Nanobody edits against a cyanobacterial MerR-family regulator

The target is a MerR family DNA-binding transcriptional regulator from Cyanophyceae.

Target sequence: MSDSNLLAIGEVATALSRSIDTIRRWDRQGWLKPSVRQWDGTRLYRADYVAHFKRLLAQGAAPKEALEQIYAQYHTQPEKITAEAS

Starting nanobody, numbered sequentially from its first residue: QVQLVQSGGGLVQAGGSLRLSCAASVRGVIPDLMGWYRQAPGKQRELVADIAKGGLTLYADSGKGRFTISRDNAKNTVYLQMNRLKPEDTAVYYCHADTLFNDALDAWGQGTQVTVSS

In silico complex, binder last:
Amino acid sequence: MSDSNLLAIGEVATALSRSIDTIRRWDRQGWLKPSVRQWDGTRLYRADYVAHFKRLLAQGAAPKEALEQIYAQYHTQPEKITAEAS
Amino acid sequence: QVQLVQSGGGLVQAGGSLRLSCAASVRGVIPDLMGWYRQAPGKQRELVADIAKGGLTLYADSGKGRFTISRDNAKNTVYLQMNRLKPEDTAVYYCHADTLFNDALDAWGQGTQVTVSS
């Protein structure tokens, strides 16, 4: 079950039909945080989380509500991750 | 075009189990999200469970602890194992598939009746 499918912020913006600035704001507000952060600051998002987030937004959830529904089931919020450059 | 073909369902006594299946007919594309919804008479369609391509699941409260969603990406098939069924689980169950980048692959199955008698 390991999944390394990661999306760059531009891909997330495209998938969610939002601007990149909106995705940055959601990161700052804690509503959609990157799963991995590379040493150069690049934000990477797990595609699985983005897929669930997209579905919940399409059903009318606000971003904070969508985050809460996803993370209520896992007991752990995504931590800030310092990723090493590969 | 994606076609979703459902199987399973039927009539079962309370406390019983059913397994629903849904196969996606799509070439070369694995849906990013597959899942199950249900609609009881007079109610809005509601999420039961979703599962993302990498295996991350999301369950609604109504079936949590009793229902298990899984998928086989090689067959583009999603399954819902429903245990300890209750009369309030009676509904038409629909499968759904979606992708992150191609809304034309958003599709619904035909629906299958699940009836749980007391």

Every structure and every outcome below is a computer prediction; none of it comes from a binding experiment.

1. What does the swap Leu56 to Tyr do in CDR2, the nanobody's second binding loop?
Prediction: a large loss, so the starting design remains the incumbent. There, the side chain of Leu56 packs against target residues Asp48, Tyr49, His52 and Tyr74, while its backbone hydrogen-bonds to Asp48 and His52. With Tyr, the model finds no placement it trusts. Tyr is larger than Leu and carries a polar hydroxyl, so it probably suits this crowded spot less well.

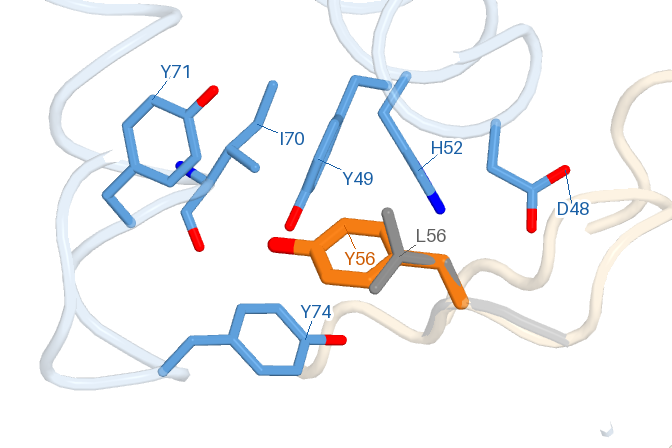
Leu56 to Tyr laid onto the earlier design's pose, with the old side chain gray, the new one orange, and target residues Asp48, Tyr49, His52, Ile70, Tyr71 and Tyr74 blue. Here and below, any dashes link polar atoms that lie close in one sampled model; the text goes by what most predictions agree on, which may be fewer bonds.

2. What follows from Phe101 to Asp in CDR3, the third binding loop?
Prediction: the modelled interface deteriorates badly, and the mutant is dropped. Phe101 of the incumbent sits against Leu7, Glu11, Thr14 and Ala15 of the target. The Asp mutant has no reliable pose. A likely reason is charge: Asp gives up a greasy aromatic ring and brings a negative charge towards Glu11, which is also negative.

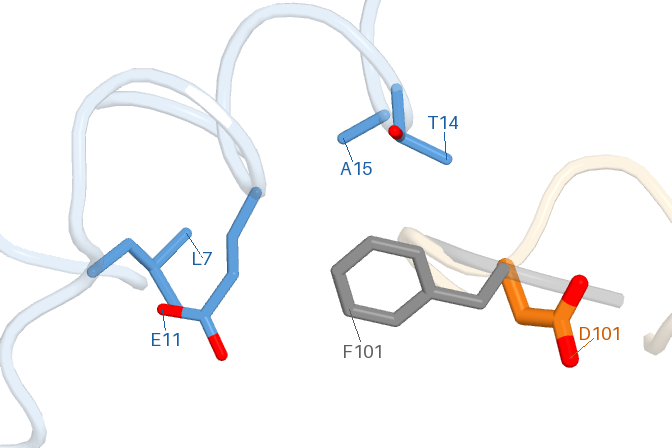
Phe101 to Asp, shown with target residues Leu7, Glu11, Thr14 and Ala15.

3. How does the design respond to Leu33 to Phe in CDR1, the first binding loop?
Prediction: much worse than the incumbent, which is kept. Leu33 lies against target residues Ala51, His52 and Arg55. Once Phe replaces it, the predicted placement is no longer dependable. Both side chains are hydrophobic, so the difference may be one of size, with the bulkier ring harder to accommodate.

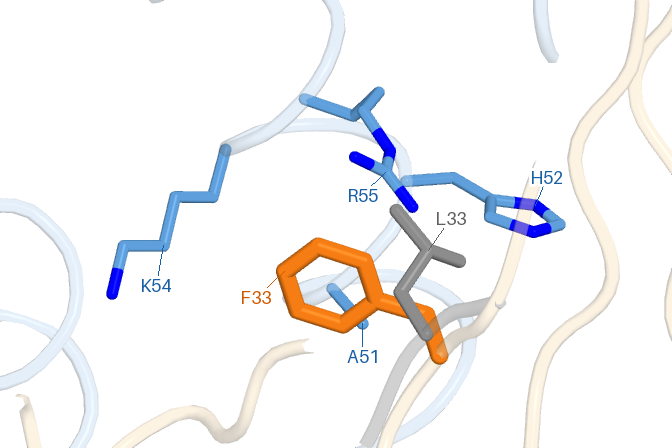
Leu33 to Phe, shown with target residues Ala51, His52, Lys54 and Arg55.

4. Can position 56 take a smaller, more polar residue, through Leu56 to Thr?
Prediction: another large loss, and Leu56 stays. The incumbent's Leu covers Asp48, Tyr49, His52 and Tyr74 on the target, and its backbone bonds to Asp48 and His52. The Thr mutant yields no trustworthy pose in which to look for those contacts. Thr offers less hydrophobic surface than Leu, which may be what costs it here.

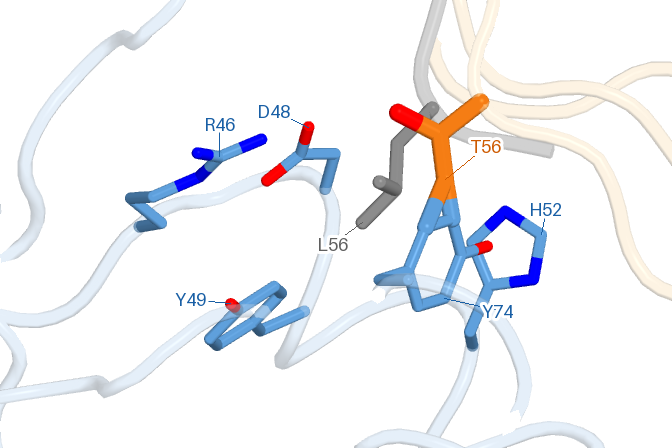
Leu56 to Thr, shown with target residues Arg46, Asp48, Tyr49, His52 and Tyr74.

5. What is the effect of Ala52 to Glu in CDR2?
Prediction: the design falls far behind the incumbent, so Ala52 is retained. This small side chain rests against the target's Asp48. With Glu in its place, confidence in the complex collapses. Glu and Asp48 are both negatively charged, and repulsion between them is a plausible cause.

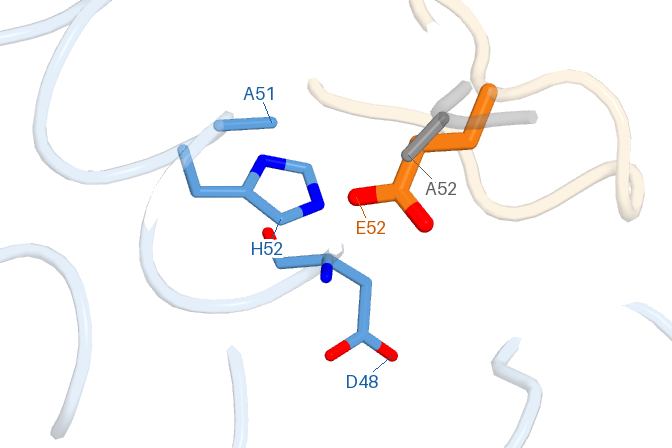
Ala52 to Glu, shown with target residues Asp48, Ala51 and His52.

6. And Ile51 to Tyr, right beside it in CDR2?
Prediction: a clear loss, though not a collapse, and the incumbent is unchanged. Ile51 only grazes the target's His52, and so does Tyr51. The differences lie nearby: Asp50 now packs against His52, but Leu33 loses its contact with that residue, and Gly54 and Gly55 lose their backbone hydrogen bonds to Asp48. The larger Tyr may be disturbing its neighbors in the loop.

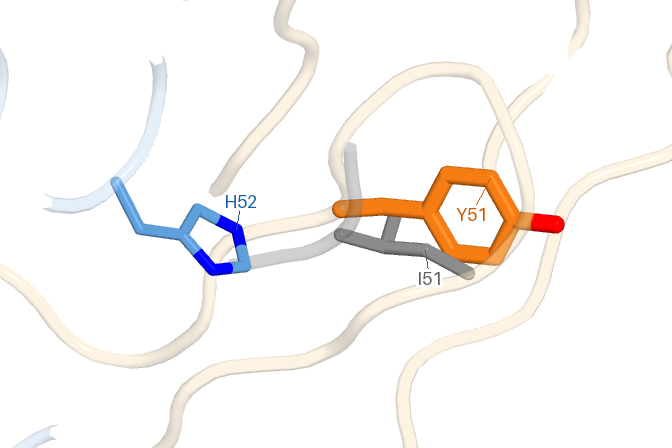
Ile51 to Tyr, shown with target residue His52.

7. What changes with Gly55 to Phe, which puts a large aromatic side chain where there was none?
Prediction: a large gain, and this mutant becomes the incumbent. The backbone of residue 55 hydrogen-bonds to the target's Asp48 before and after. Elsewhere, Asp50 loses its salt bridge with Arg55 and His96 loses its hydrogen bond to the same residue. The listed contacts therefore don't explain the improvement: they show two polar links lost and no new partner for the ring.

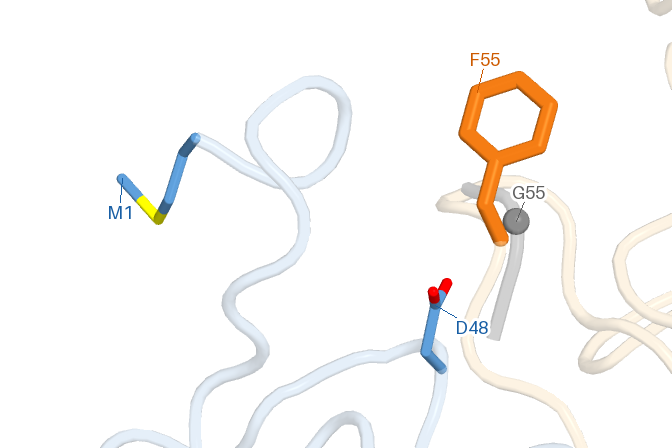
Gly55 to Phe, shown with target residues Met1 and Asp48.

8. With Phe55 in place, how does Leu56 to Thr fare?
Prediction: the modelled interface deteriorates, by a plain margin, and Leu56 is kept. Thr56 does make side-chain hydrogen bonds to Asp48 and His52 on the target, keeps a backbone bond to His52 and packs on Asp48 and Tyr74. What it gives up is Leu's packing on Tyr49 and His52, although neighboring Ala52 picks up His52. The added hydrogen bonds seem not to repay the lost hydrophobic contact.

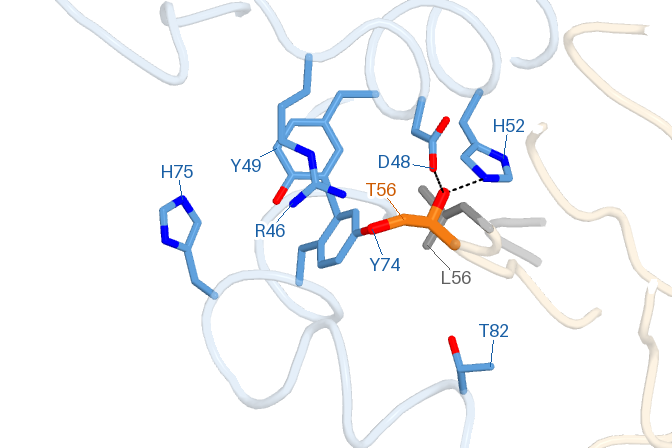
Leu56 to Thr in the Phe55 design, shown with target residues Arg46, Asp48, Tyr49, His52, Tyr74, His75 and Thr82.

9. What does Asp103 to Pro do in CDR3?
Prediction: a plain loss, and the mutant is not carried forward. Asp103 forms a salt bridge with the target's Lys54, an attraction of opposite charges. Pro is uncharged and keeps no lasting contact with the target. His96 gains a hydrogen bond to Arg55, which evidently doesn't make up the difference. Losing the charge pair is the simplest explanation.

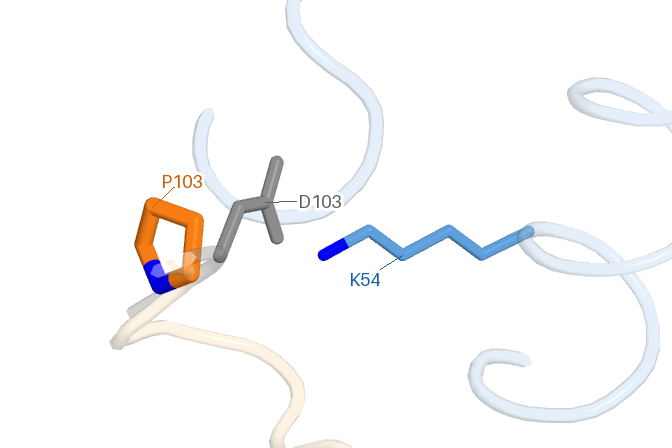
Asp103 to Pro, shown with target residue Lys54.

10. How is Tyr59 to Arg, at the end of CDR2, received?
Prediction: a large loss, so Tyr59 remains. Its backbone hydrogen bond to the target's Gln73 survives the swap, and His96 even gains a bond to Arg55. The one recorded loss is packing between the nanobody's Tyr37 and the target's Gln59. That seems too little to account for so large a drop, and the contacts leave it unexplained.

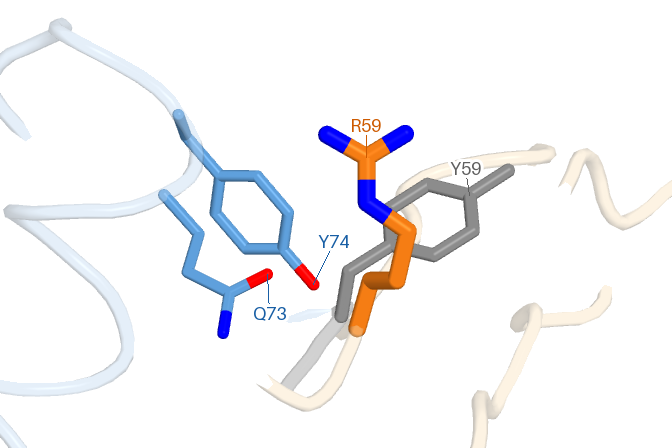
Tyr59 to Arg, shown with target residues Gln73 and Tyr74.

11. What becomes of the complex after Asp32 to Leu in CDR1?
Prediction: it fares far worse, and the incumbent stands. Asp32 just brushes the target's Ala51; Leu32 packs on Ala47 instead, and the whole nanobody shifts. Asp50 and His96 recover their links to Arg55, but Gly54 and Phe55 lose their backbone bonds to Asp48, and Tyr37 leaves Gln59. The new hydrophobic contact appears to come at the expense of the CDR2 anchoring.

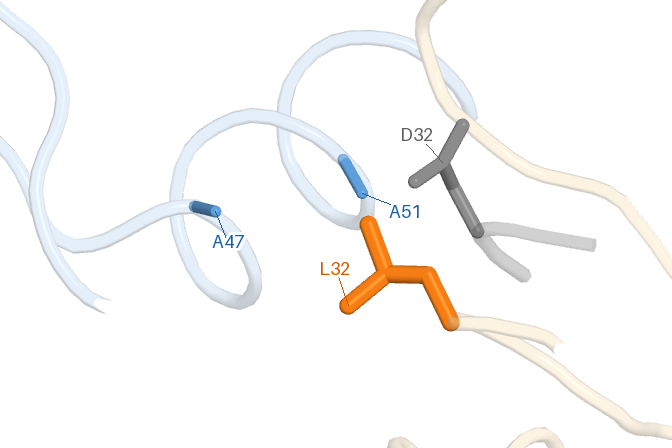
Asp32 to Leu, shown with target residues Ala47 and Ala51.

12. Does it matter which isomer sits at position 100, as Leu100 to Ile asks of CDR3?
Prediction: it does, with a plain loss, and Leu100 is retained. Both residues pack on Ala15 and Ala51 of the target and keep a backbone hydrogen bond to Lys54. Leu also reaches Val50, whereas Ile touches Ala47. Size and greasiness are matched, so the different branching is the likeliest reason.

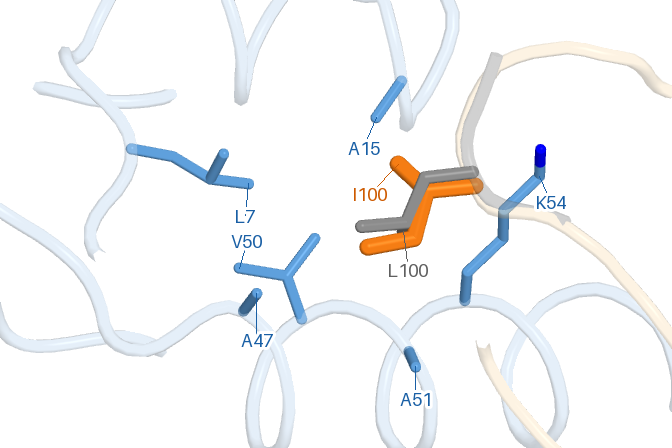
Leu100 to Ile, shown with target residues Leu7, Ala15, Ala47, Val50, Ala51 and Lys54.

13. What if position 55 turns polar, with Phe55 to Asn?
Prediction: a large loss, leaving Phe55 in the incumbent. Asn55 holds no steady contact with the target, and the backbone bonds from residues 54, 55 and 56 to Asp48 all disappear. Around Arg55, Asp50 and His96 regain their links while Asp98 loses its salt bridge. A small polar side chain seems a poor substitute for the aromatic one, though its exact role remains unclear.

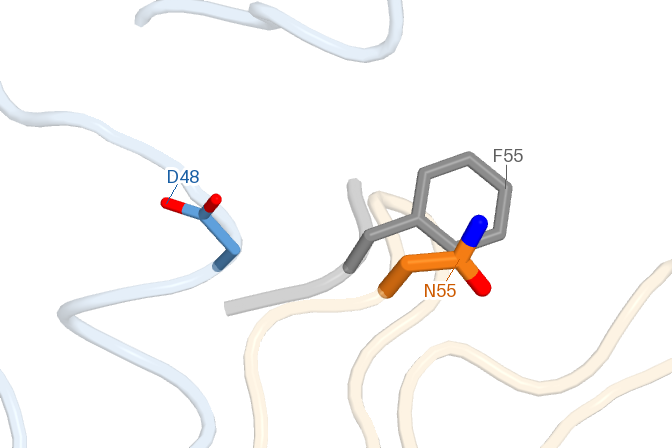
Phe55 to Asn, shown with target residue Asp48.

14. How does Ile51 to Arg compare?
Prediction: far worse, and Ile51 stays. In the incumbent this residue makes only slight contact with the target's His52. The Arg mutant has no confident placement at all. Replacing a compact hydrophobic side chain with a long, charged one probably upsets the loop more than it helps the contact.

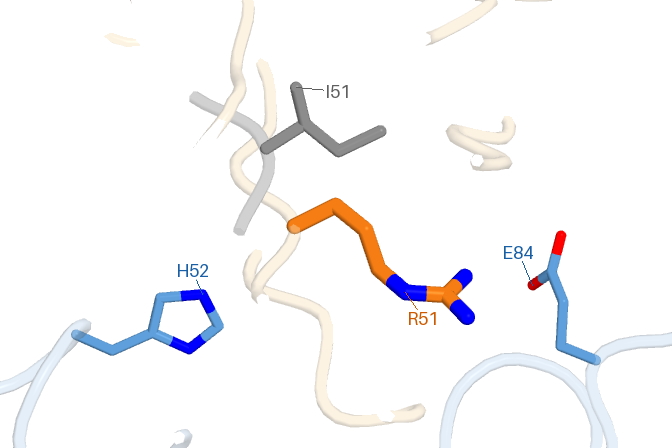
Ile51 to Arg, shown with target residues His52 and Glu84.

15. What about Thr57 to Asn, exchanging one polar CDR2 residue for another?
Prediction: again a large loss, and the mutant is set aside. Thr57 has only fleeting contact with His52 and Tyr74 on the target, yet with Asn the model cannot settle on a pose. Such light contacts don't explain so strong an effect.

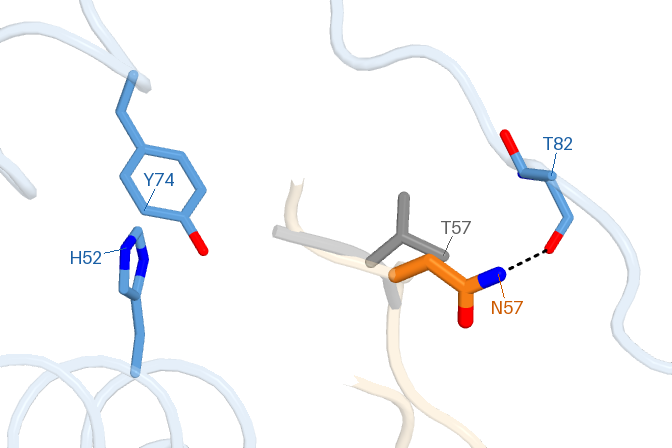
Thr57 to Asn, shown with target residues His52, Tyr74 and Thr82.

16. Would a negative charge facing Arg55 help, through His96 to Asp in CDR3?
Prediction: no, the result is a plain loss, and His96 is kept. His96 packs on the target's Arg55. Asp96 forms a salt bridge with it instead, and Asp50 forms one too. Since Asp98 already pairs with Arg55 in the incumbent, further negative charge may add little, while the packing of the His ring is lost.

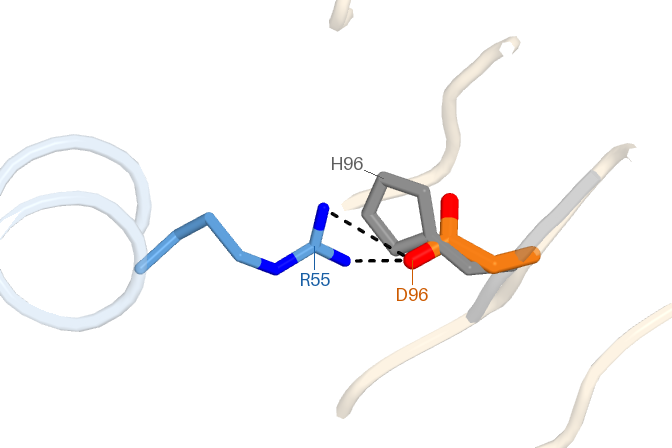
His96 to Asp, shown with target residue Arg55.

17. What does Leu58 to Phe bring to CDR2?
Prediction: a plain gain, and Phe58 joins Phe55 in a new incumbent. Leu and Phe pack on the same target residues: His52, Leu56, Gln69, Ile70 and Gln73. Asp50 gains a hydrogen bond to His52 and a salt bridge with Arg55, while Asp98 and Asp103 lose their salt bridges and Tyr37 its packing on Gln59. The broader aromatic surface may be what favors Phe in this largely hydrophobic spot.

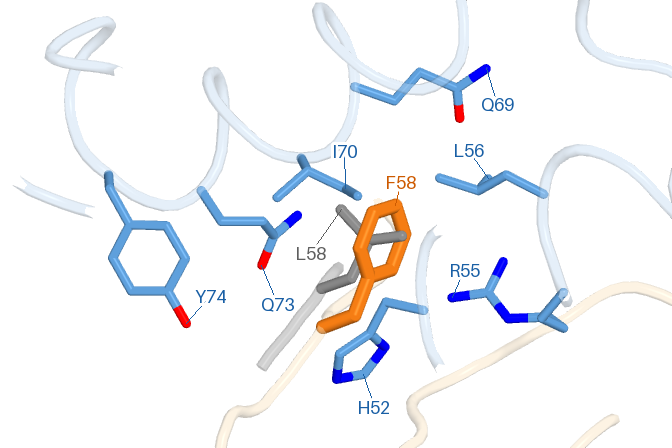
Leu58 to Phe, shown with target residues His52, Arg55, Leu56, Gln69, Ile70, Gln73 and Tyr74.

18. How does Leu33 to Ile do in CDR1?
Prediction: the interface deteriorates plainly, and Leu33 holds its place. Leu33 packs on Ala51, His52 and Arg55 of the target; Ile33 keeps the first two and loses Arg55. The side chains are equal in size and greasiness, so the change of shape probably costs that third contact.

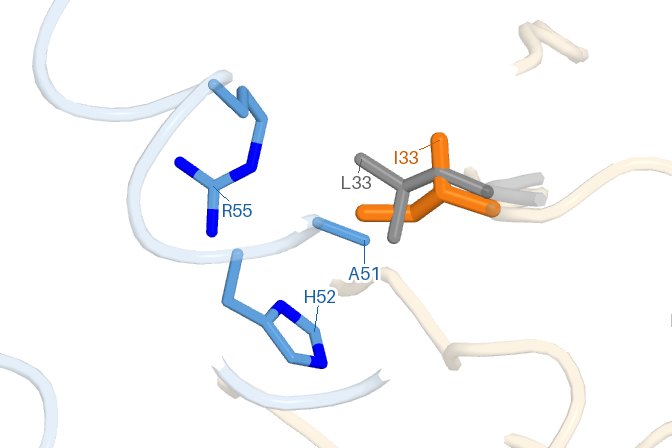
Leu33 to Ile, shown with target residues Ala51, His52 and Arg55.

The best design overall carries two swaps, Gly55 to Phe and Leu58 to Phe, and is predicted to be far better than the start.

Final nanobody: QVQLVQSGGGLVQAGGSLRLSCAASVRGVIPDLMGWYRQAPGKQRELVADIAKGFLTFYADSGKGRFTISRDNAKNTVYLQMNRLKPEDTAVYYCHADTLFNDALDAWGQGTQVTVSS

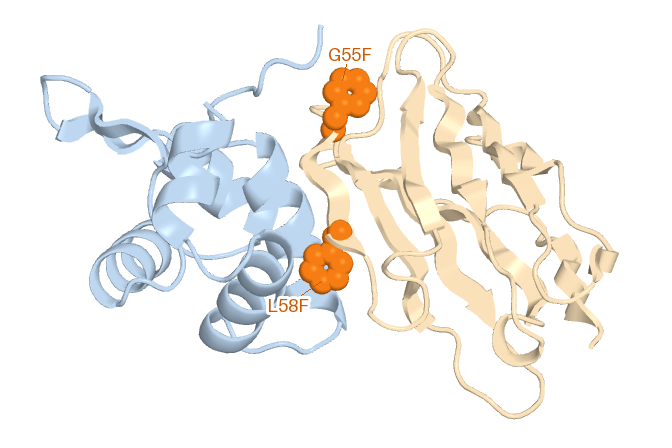
The whole final complex, with the target pale blue, the nanobody pale orange, and the side chains that differ from the start as orange spheres.

What does this target want from a binder?
The predictions favor a mostly hydrophobic interface. Leu33, Leu56 and Leu100 each do better than every replacement tried, including close relatives at 33 and 100, so shape seems to matter there as well as greasiness. Phe101 suits the patch around Leu7 and Ala15, where Asp fares badly. Phe is favored at 58, against His52, Leu56 and Ile70, and at 55, where both Gly and Asn do worse for reasons the contacts don't fully show.

Around Asp48, the predictions favor a small, uncharged residue at 52 and backbone hydrogen bonds from residues 54 to 56. They disfavor Glu at 52, larger polar or charged residues at 51, and changes at 57 and 59, though only one swap was tried at each of the last two.

Charge calls for restraint. Asp50 pairs with Arg55 in the final design, but adding Asp at 96 brings a loss. The Lys54 pairing is uncertain: removing Asp103 hurts, yet the final design improves without that salt bridge. Counting polar links is therefore a poor guide here; preserving the hydrophobic fit is the safer course.